# Editing an antibody Fv against sperm-specific class P protein 16

Target, sperm-specific class P protein 16 from Rhabditida (possibly a single domain): MSLTADPPACTVPAAGGSSTHKLVNGGADKLIFKIKSSNNNEYRIVPVFGFVDPSGSKDVVITRTAGAPKEDKLVVHFAPAPADATDAQAAFAAVTPAGTVTIPMSATA

Starting Fv: VH: QVQLVQSGAEVKKPGASVKVSCKGSGYTFTEDFMHWVRQAPGQRLEWIGEIDPGDGYTKYNQKFKGRVTLTVDISASTAYMELSSLRSEDTAVYYCARQGDDYYTQFLDIWGQGTLVTVSS VL: DVVMTQSPLSLPVTPGEPASISCRSSQSVTSLFGYSLLNWYLQKPGQSPQLLIYGASNRASGVPDRFSGSGSGTDFTLKISRVEAEDVGVYYCMQDYDEPATFGQGTKVEIK

In silico complex, binder last:
């Protein structure tokens, strides 16, 4: 089972901007995910919980507000989705994560 | 049940180092950031830094940068804080705390019992 | 660093009466997305801190509904609608808006 991000890194202006990343499920199992950010002050991530169908993808939008340039990251925790789960946030509470995808976030001056 | 259990009290001399451990149980250790916070007698709480146990990513309060090192041993589900070049003003109770989150806010939802570090001649 | 200022620093209360604690920050701790990065903790005598309120107004799991938080920007309030004996201890506000995270001085709530 695998999950990848395309593009694999986020670069946005320190003054603000957006970047869209596809979480790509290359495998046969439906995946559930939860996203954590090292900087929830300057970055908003939508969605932070979700599912990715087998051989499918899910768009994640990263939005930055103005702030000092520094290096940050998102960590996407993922696992096989519980059977018949429809609410990713509720379902992830009972899941043991099986892997991670890290998206570096760089803010340019 | 989620639990953080810290190592016992330490007495150190000025100039020495101390390494405090924090063992997590009841959750997936690598899923959540671990924070360190201290409280000197009669003083407010003071944030020291944080570590992502999954990859060793750290942030430090600049006040402690150069003297503090945060590490983890994933196989033991244990986080460590090492503080070097100790001074008497480093006498405090040191806490580890797990970061919980709502996806737009961060908070420290589970705390260890604290470790008293006393620095005296 | 963001300076967090609590008032009062000492709050003697009678059980069953309301209590209110103020926290003011030296700069806004509300993000441009509208989220207040302001948490409240209670440290009961001899214990480690415990989370009461996160994001200015959200009660943590297991926290009784007599606790409520409000505010935005630089001014925040924790209210206890009816103080109980188990509520004694030191209350701290904490901001996680600007690095480093910082705490208020604490408000000692005690039974008079």
């Amino acid at each position: 089972m695998s999950l990848t991000a395309d593009p694999p890194a986020c670069t946005v202006p320190a003054a603000g901007g957006s970047s869209t990343h596809k979480l790509v499920n290359g495998g046969a199992d439906k995946l559930i995910f939860k996203i954590k950010s090292s900087n929830n002050n300057e970055y908003r991530i939508v969605p932070v919980f979700g599912f990715v169908d087998p051989s499918g993808s899910k768009d994640v939008v990263i939005t930055r507000t103005a702030g000092a340039p520094k290096e940050d990251k998102l960590v996407v925790h993922f696992a096989p989705a519980p059977a018949d789960a429809t609410d990713a946030q509720a379902a992830f509470a009972a899941v043991t994560p099986a892997g991670t995808v890290t998206i570096p976030m760089s803010a340019t001056a | 049940q989620v639990q953080l259990v810290q190592s016992g009290a330490e007495v150190k001399k000025p100039g020495a180092s101390v390494k405090v451990s924090c063992k997590g149980s009841g959750y997936t250790f690598t899923e959540d950031f671990m924070h360190w916070v201290r409280q000197a007698p009669g003083q407010r709480l003071e944030w020291i830094g944080e570590i992502d146990p999954g990859d060793g990513y750290t942030k430090y309060n600049q006040k402690f940068k150069g003297r503090v090192t945060l590490t983890v041993d994933i196989s033991a589900s244990t986080a460590y804080m090492e503080l070097s070049s100790l001074r008497s003003e480093d006498t405090a109770v040191y806490y580890c705390a797990r970061q919980g989150d709502d996806y737009y806010t961060q908070f420290l939802d589970i705390w260890g019992q604290g470790t008293l570090v006393t620095v005296s001649s | 660093d963001v300076v967090m200022t609590q008032s009062p620093l000492s709050l003697p209360v009678t059980p069953g009466e309301p209590a209110s604690i103020s926290c003011r920050s030296s700069q806004s701790v509300t993000s441009l997305f509208g989220y207040s990065l302001l948490n409240w903790y209670l440290q009961k005598p001899g214990q480690s801190p415990q989370l009461l309120i996160y994001g200015a107004s959200n009660r943590a799991s297991g926290v009784p509904d007599r606790f409520s938080g409000s505010g935005s920007g630089t001014d925040f309030t924790l209210k206890i609608s009816r103080v109980e004996a188990e509520d004694v201890g030191v209350y701290y506000c904490m901001q996680d808006y600007d690095e480093p995270a910082t705490f208020g001085q604490g408000t000692k709530v005690e039974i008079k």

Antibody residues carry H: or L: for the heavy or light chain and are numbered sequentially along each chain, while unprefixed residues belong to the target. The structures are models, and each gain, loss or retention of binding is computed rather than measured.

One part of the site is basic, with Lys34, Lys36 and Lys73 meeting carboxylates from the heavy-chain loops. CDR-H3 also reaches a nonpolar patch at Val48 and Phe49. The light chain covers Asn41 and a surface formed by Tyr43, Arg44, Thr63 and Thr65.

## CDR-L1 over Asn41 and Tyr43

The first variant has glycine in place of L:Phe33, whose ring lies against Tyr43, Arg44, Thr63 and Thr65. Predicted binding is reduced, and the starting design remains the running best. The variant has no reliable docking, but glycine presumably leaves that surface uncovered and makes the loop more flexible.

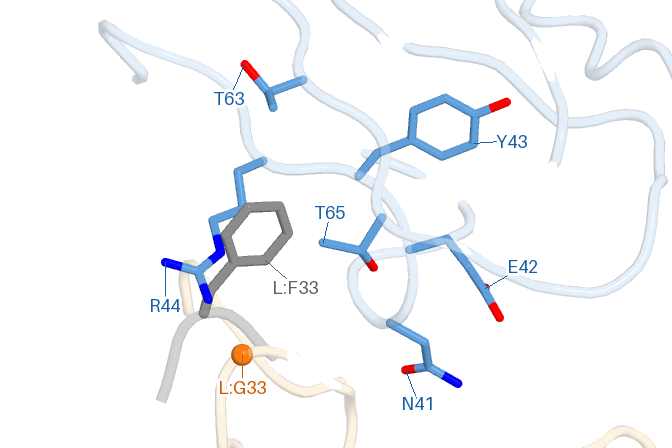
Glycine in place of L:Phe33 near Tyr43, Arg44, Thr63 and Thr65, with the old residue gray, the new one orange and target residues blue. Only one of the repeated predictions is pictured each time, with dashes for its possible hydrogen bonds; the description keeps to bonds found in a majority of the models.

Next comes arginine in place of L:Leu37, which rests against Asn41. The edit is predicted to be harmless, though it offers no gain and is not kept. Arginine hydrogen-bonds to Asn41, while H:Tyr103 loses its packing against Phe49, so the changes may roughly cancel.

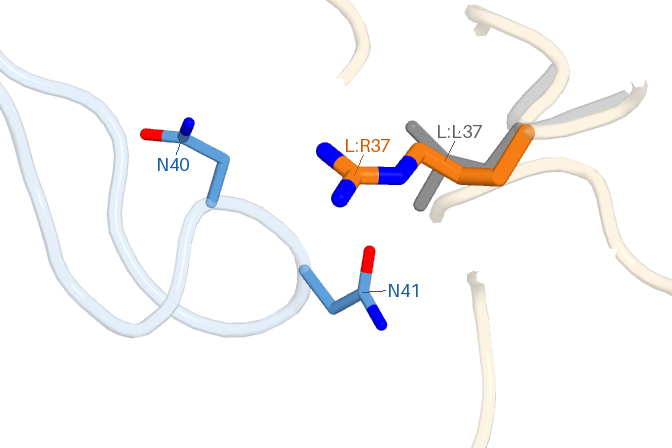
Arginine in place of L:Leu37, beside Asn40 and Asn41.

## The heavy-chain loops, from Lys36 to Lys73

One variant combines tyrosine in place of H:Asp32 with glutamate in place of H:Asp55. The aspartates form salt bridges with Lys36 and Lys73, respectively. Together the edits are predicted to be harmful and are dropped. No trustworthy pose emerges. Tyrosine removes a charge and glutamate moves one farther from the backbone, so either could upset the pairing with a lysine.

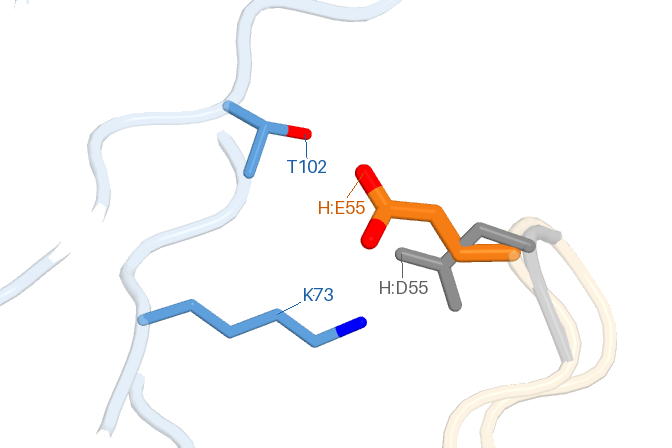
Glutamate in place of H:Asp55 near Lys73 and Thr102, with the variant laid onto the earlier design's pose.

Arginine in place of H:Tyr104 replaces a ring that only grazes Asn40, Arg44 and Ile45. Predicted binding is unchanged, and the running best stands. Arginine keeps just a glancing contact with Asn40, which suggests that the tyrosine contributes little.

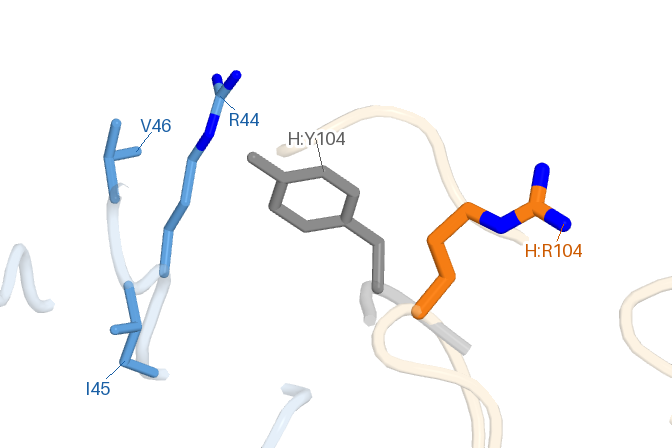
Arginine in place of H:Tyr104, with Arg44, Ile45 and Val46.

## CDR-H2 and the CDR1 loops

Arginine in place of H:Tyr57 comes with glutamine in place of L:Ser31. The tyrosine leans on Ser38 and Lys73, and the serine brushes Asn41. This pair reduces predicted binding and is set aside. The docking is too uncertain to interpret. Arginine near Lys73 could be repelled, or glutamine could crowd the light-chain contact, and this variant cannot separate the two.

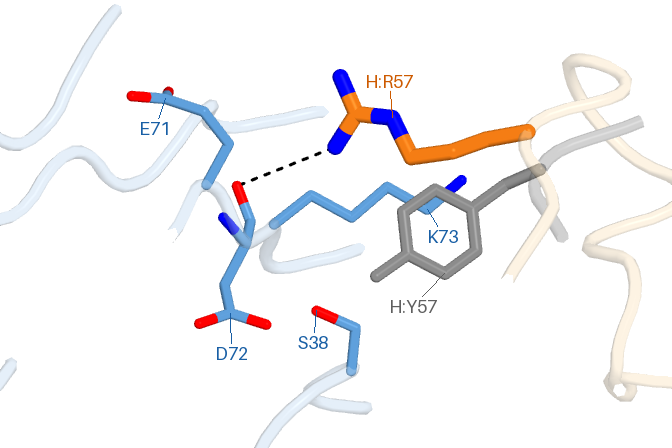
Arginine in place of H:Tyr57, near Ser38, Glu71, Asp72 and Lys73.

Proline in place of H:Tyr57 takes the same ring away from Ser38 and Lys73, this time as a lone edit. Predicted binding is unchanged, and proline is not adopted. It makes no persistent target contact, although H:Glu31 gains a backbone hydrogen bond with His77. The ring appears dispensable, so its loss alone is unlikely to explain the preceding result.

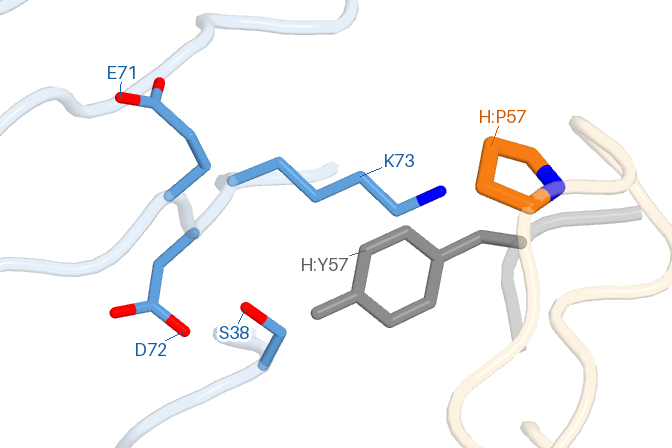
Proline in place of H:Tyr57, near Ser38, Glu71, Asp72 and Lys73.

Threonine in place of L:Phe33 revisits the ring that spans Tyr43, Arg44, Thr63 and Thr65. Predicted binding is greatly reduced, so phenylalanine stays. The complex cannot be modelled with confidence. A short, branched, polar side chain probably cannot cover this broad surface, though the contacts do not explain why it costs more than glycine.

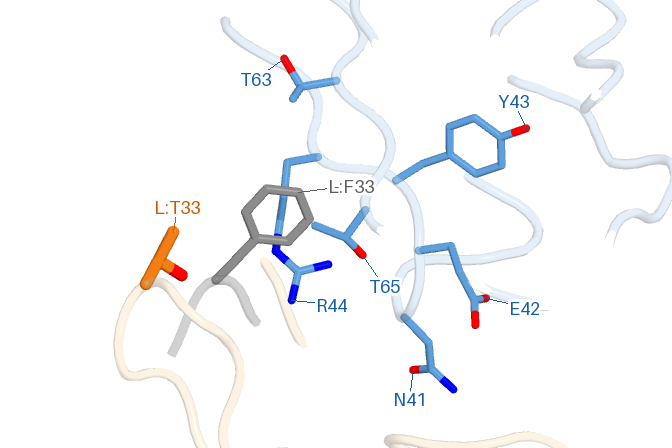
Threonine in place of L:Phe33, with Tyr43, Arg44, Thr63 and Thr65.

In the same loop, tyrosine in place of L:Ser31 changes a residue that only skims Asn41. The edit is predicted to be harmful and is discarded. Without a dependable pose the reason is tentative, but there may be little room here. That would also fit the earlier variant with glutamine at this position.

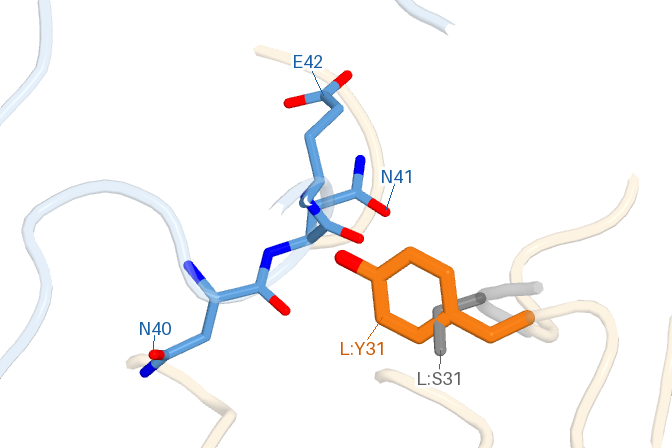
Tyrosine in place of L:Ser31 near Asn40, Asn41 and Glu42, with the variant superposed on the earlier design's pose.

Another variant carries aspartate in place of H:Glu31 and asparagine in place of L:Phe33. The glutamate makes a salt bridge with Lys34, a backbone hydrogen bond with Lys36 and a packing contact with Pro97, while the phenylalanine covers the Tyr43 surface. Predicted binding is reduced, and neither edit is kept. The binding geometry is uncertain. Losing the ring is a plausible cause, given the other L:Phe33 variants, but the shorter acid may also contribute.

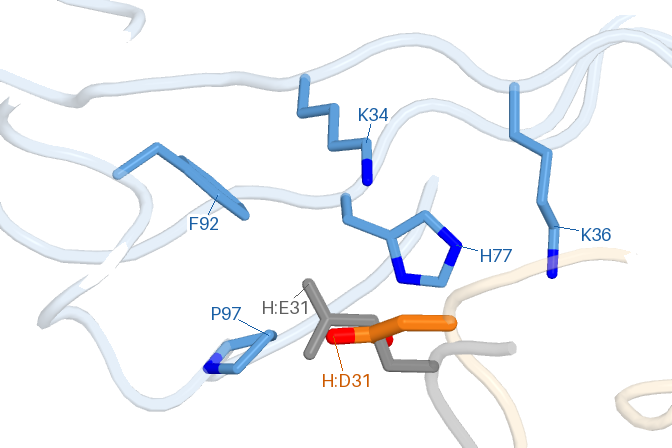
Aspartate in place of H:Glu31, among Lys34, Lys36, His77, Phe92 and Pro97.

## The tip of CDR-H3 and the neighboring loops

Tryptophan in place of H:Tyr103 enlarges the ring that sits on Val48 and Phe49. It is predicted to be harmless, leaving the starting design as the running best. Tryptophan keeps those contacts, reaches Lys34 and makes a backbone hydrogen bond with Asn40, and L:Asp96 gains one with Asn41. A fuller set of contacts evidently need not improve the prediction.

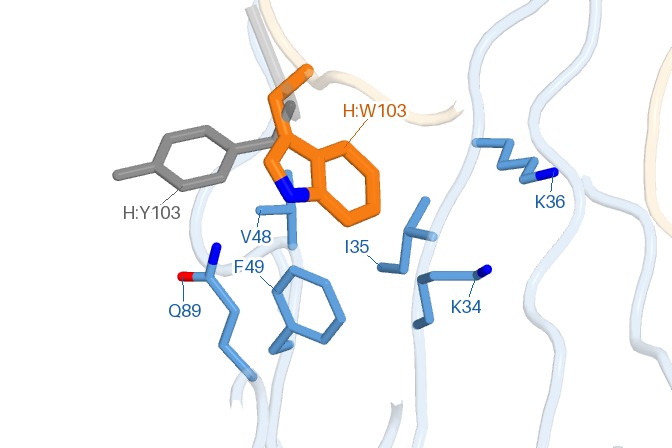
Tryptophan in place of H:Tyr103, near Lys34, Val48, Phe49 and Gln89.

Histidine in place of H:Tyr104 alters the ring that lightly touches Asn40, Arg44 and Ile45. Predicted binding is improved, and this variant becomes the running best. Histidine itself only brushes Asn40, while neighboring H:Tyr103 gains packing against Lys34. These contacts explain little. Since arginine brings no gain here, a compact ring may simply let the loop settle better than either larger residue does.

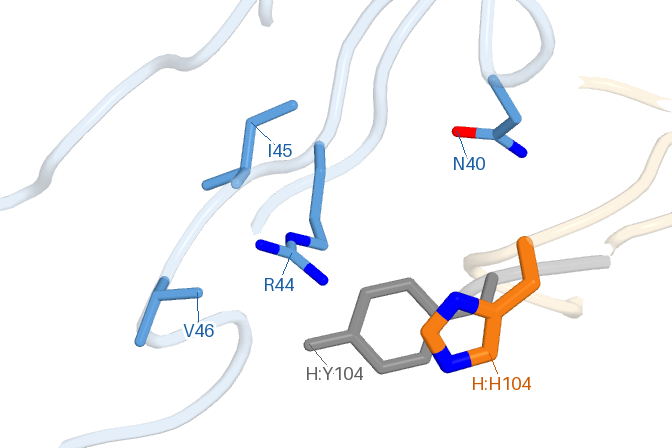
Histidine in place of H:Tyr104, with Asn40, Arg44, Ile45 and Val46.

On that background, glutamine in place of H:Tyr57 is paired with asparagine in place of H:Gln106. The tyrosine now rests on Lys73, and H:Gln106 just reaches Asn40. With predicted binding unchanged, neither edit goes forward. The new glutamine hydrogen-bonds to Lys73 and the asparagine to Asn40. L:Tyr35 also packs against and hydrogen-bonds to Arg44, and L:Phe33 regains contact with Thr63. Such hydrogen bonds may do little more than replace those made with water.

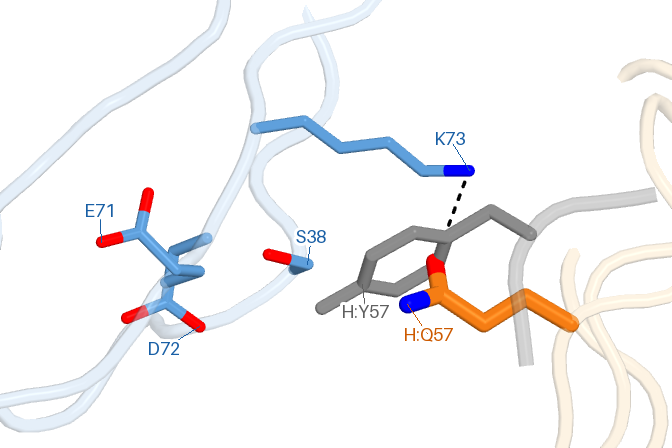
Glutamine in place of H:Tyr57, near Ser38, Glu71, Asp72 and Lys73.

The next variant has tryptophan in place of H:Phe33 and valine in place of H:Tyr103. In the running best, this phenylalanine lies against Ser38, and the tyrosine against Lys34 and Phe49. The pair is predicted to be helpful, and both edits join the running best. Tryptophan extends from Ser38 to Lys73, whereas valine only grazes Val48, Phe49 and Gln89. H:Asp102 gains a hydrogen bond to Gln89, and L:Phe33 again meets Thr63. The broader indole may add useful packing, or valine may let CDR-H3 approach more closely, but neither edit is tested alone.

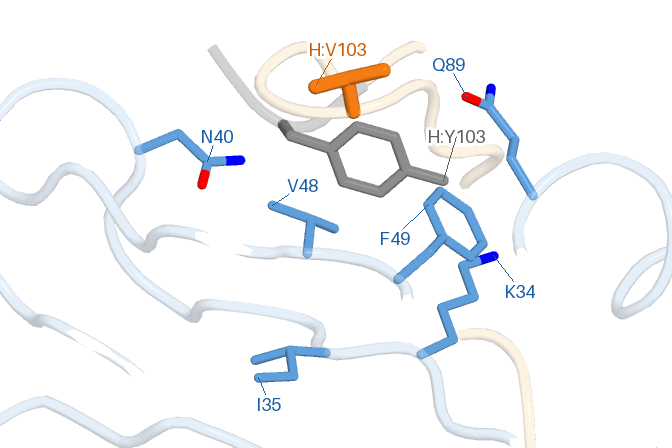
Valine in place of H:Tyr103, near Lys34, Val48, Phe49 and Gln89.

## The base of CDR-H3 at Lys34 and Lys36

Histidine in place of H:Gly100 adds a side chain at a position with no lasting target contact. Predicted binding is greatly improved, and the edit is carried forward. The histidine makes only marginal contact with Lys34, but its surroundings change. H:Trp33 now packs against Lys36, H:Asp101 makes a backbone hydrogen bond with Lys34, and H:Val103 settles onto Val48. The effect is probably indirect: replacing glycine restricts the backbone and may hold the loop in a shape that suits the target.

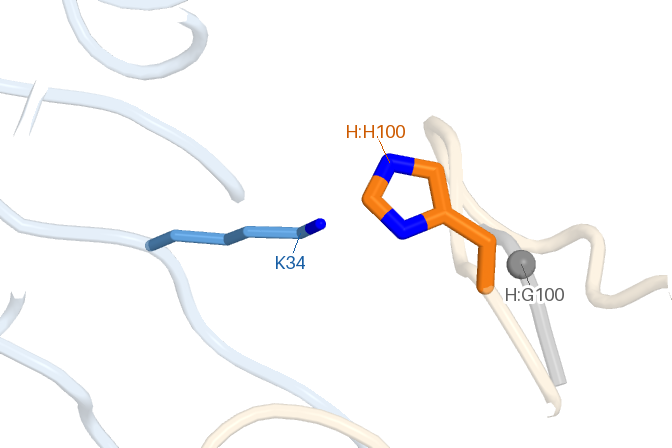
Histidine in place of H:Gly100, beside Lys34.

Leucine in place of H:Asp101 swaps an acid for a hydrocarbon of similar shape. Besides its backbone hydrogen bond with Lys34, the aspartate lies against Lys36 and forms a salt bridge with it. The edit is predicted to be very harmful and is rejected. No credible pose remains to inspect, but leucine would likely deprive Lys36 of a charged partner while shielding it from water.

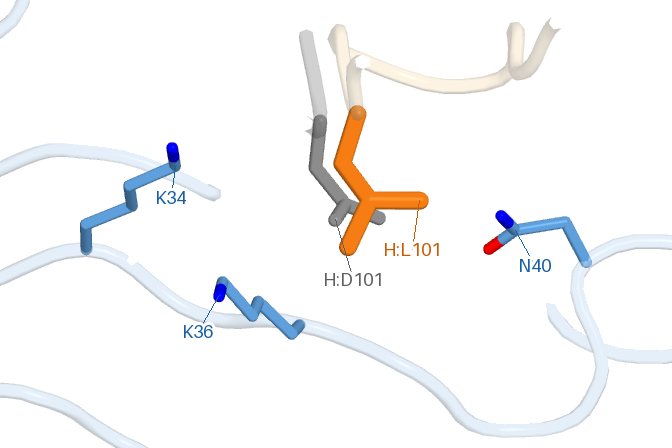
Leucine in place of H:Asp101, with Lys34, Lys36 and Asn40.

Asparagine in place of H:Gln99 comes with threonine in place of H:Phe107. The glutamine lightly touches Lys36, and the phenylalanine has no consistent target contact. Predicted binding is reduced, so the running best stands. Asparagine hydrogen-bonds with Lys36, including through the backbone, while threonine stays clear of the target. H:Glu31 gains a salt bridge with Lys34, and H:Asp52 packs against Lys73. However, the backbone hydrogen bonds of H:Glu31 with Lys36 and H:Asp101 with Lys34 disappear, as does the packing of H:Val103 on Phe49. Either edit may shift the base of the loop and disturb the contacts it supports.

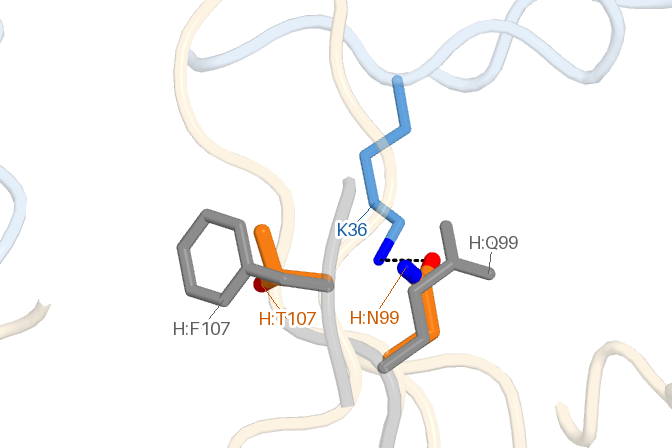
Asparagine in place of H:Gln99 and threonine in place of H:Phe107, with Lys36.

## The interface as a whole

The best design overall has tryptophan in place of H:Phe33, histidine in place of H:Gly100, valine in place of H:Tyr103 and histidine in place of H:Tyr104. Its predicted binding is greatly improved over the start, and its interface is modelled with confidence.

Final Fv: VH: QVQLVQSGAEVKKPGASVKVSCKGSGYTFTEDWMHWVRQAPGQRLEWIGEIDPGDGYTKYNQKFKGRVTLTVDISASTAYMELSSLRSEDTAVYYCARQHDDVHTQFLDIWGQGTLVTVSS VL: DVVMTQSPLSLPVTPGEPASISCRSSQSVTSLFGYSLLNWYLQKPGQSPQLLIYGASNRASGVPDRFSGSGSGTDFTLKISRVEAEDVGVYYCMQDYDEPATFGQGTKVEIK

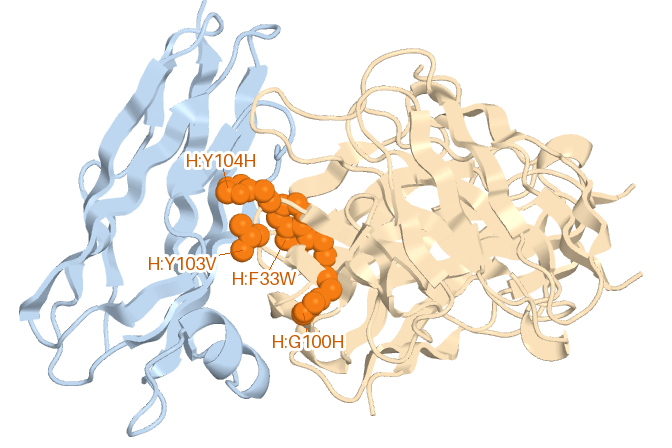
The final complex, with the target pale blue, the binder pale orange and side chains that differ from the start as orange spheres.

The predictions favor a binder that meets the target's lysines with short acids: H:Asp32 and H:Asp101 at Lys36, and H:Asp52 and H:Asp55 at Lys73. The evidence is clearest for H:Asp101, the only one edited alone. They also favor broad aromatic side chains, with L:Phe33 covering Tyr43, Arg44, Thr63 and Thr65, and H:Trp33 spanning Lys36, Ser38 and Lys73, although the tryptophan's benefit cannot be separated from that of H:Val103. L:Tyr97, never edited, holds Asn41 through packing and hydrogen bonds.

In CDR-H3, shape appears to matter alongside direct contact. The favored loop has histidine at H:100, a nonpolar side chain at H:103 over Val48 and Phe49, and a compact histidine at H:104, which in the final model lies against Arg44, Ile45 and Val48 and hydrogen-bonds to the Ile45 backbone.

H:Tyr57 and L:Leu37 tolerate some replacements, without predicted gain. The predictions argue against small or polar residues in place of L:Phe33, bulk in place of L:Ser31, a hydrophobic residue in place of H:Asp101, and shortening H:Gln99 and H:Phe107 together.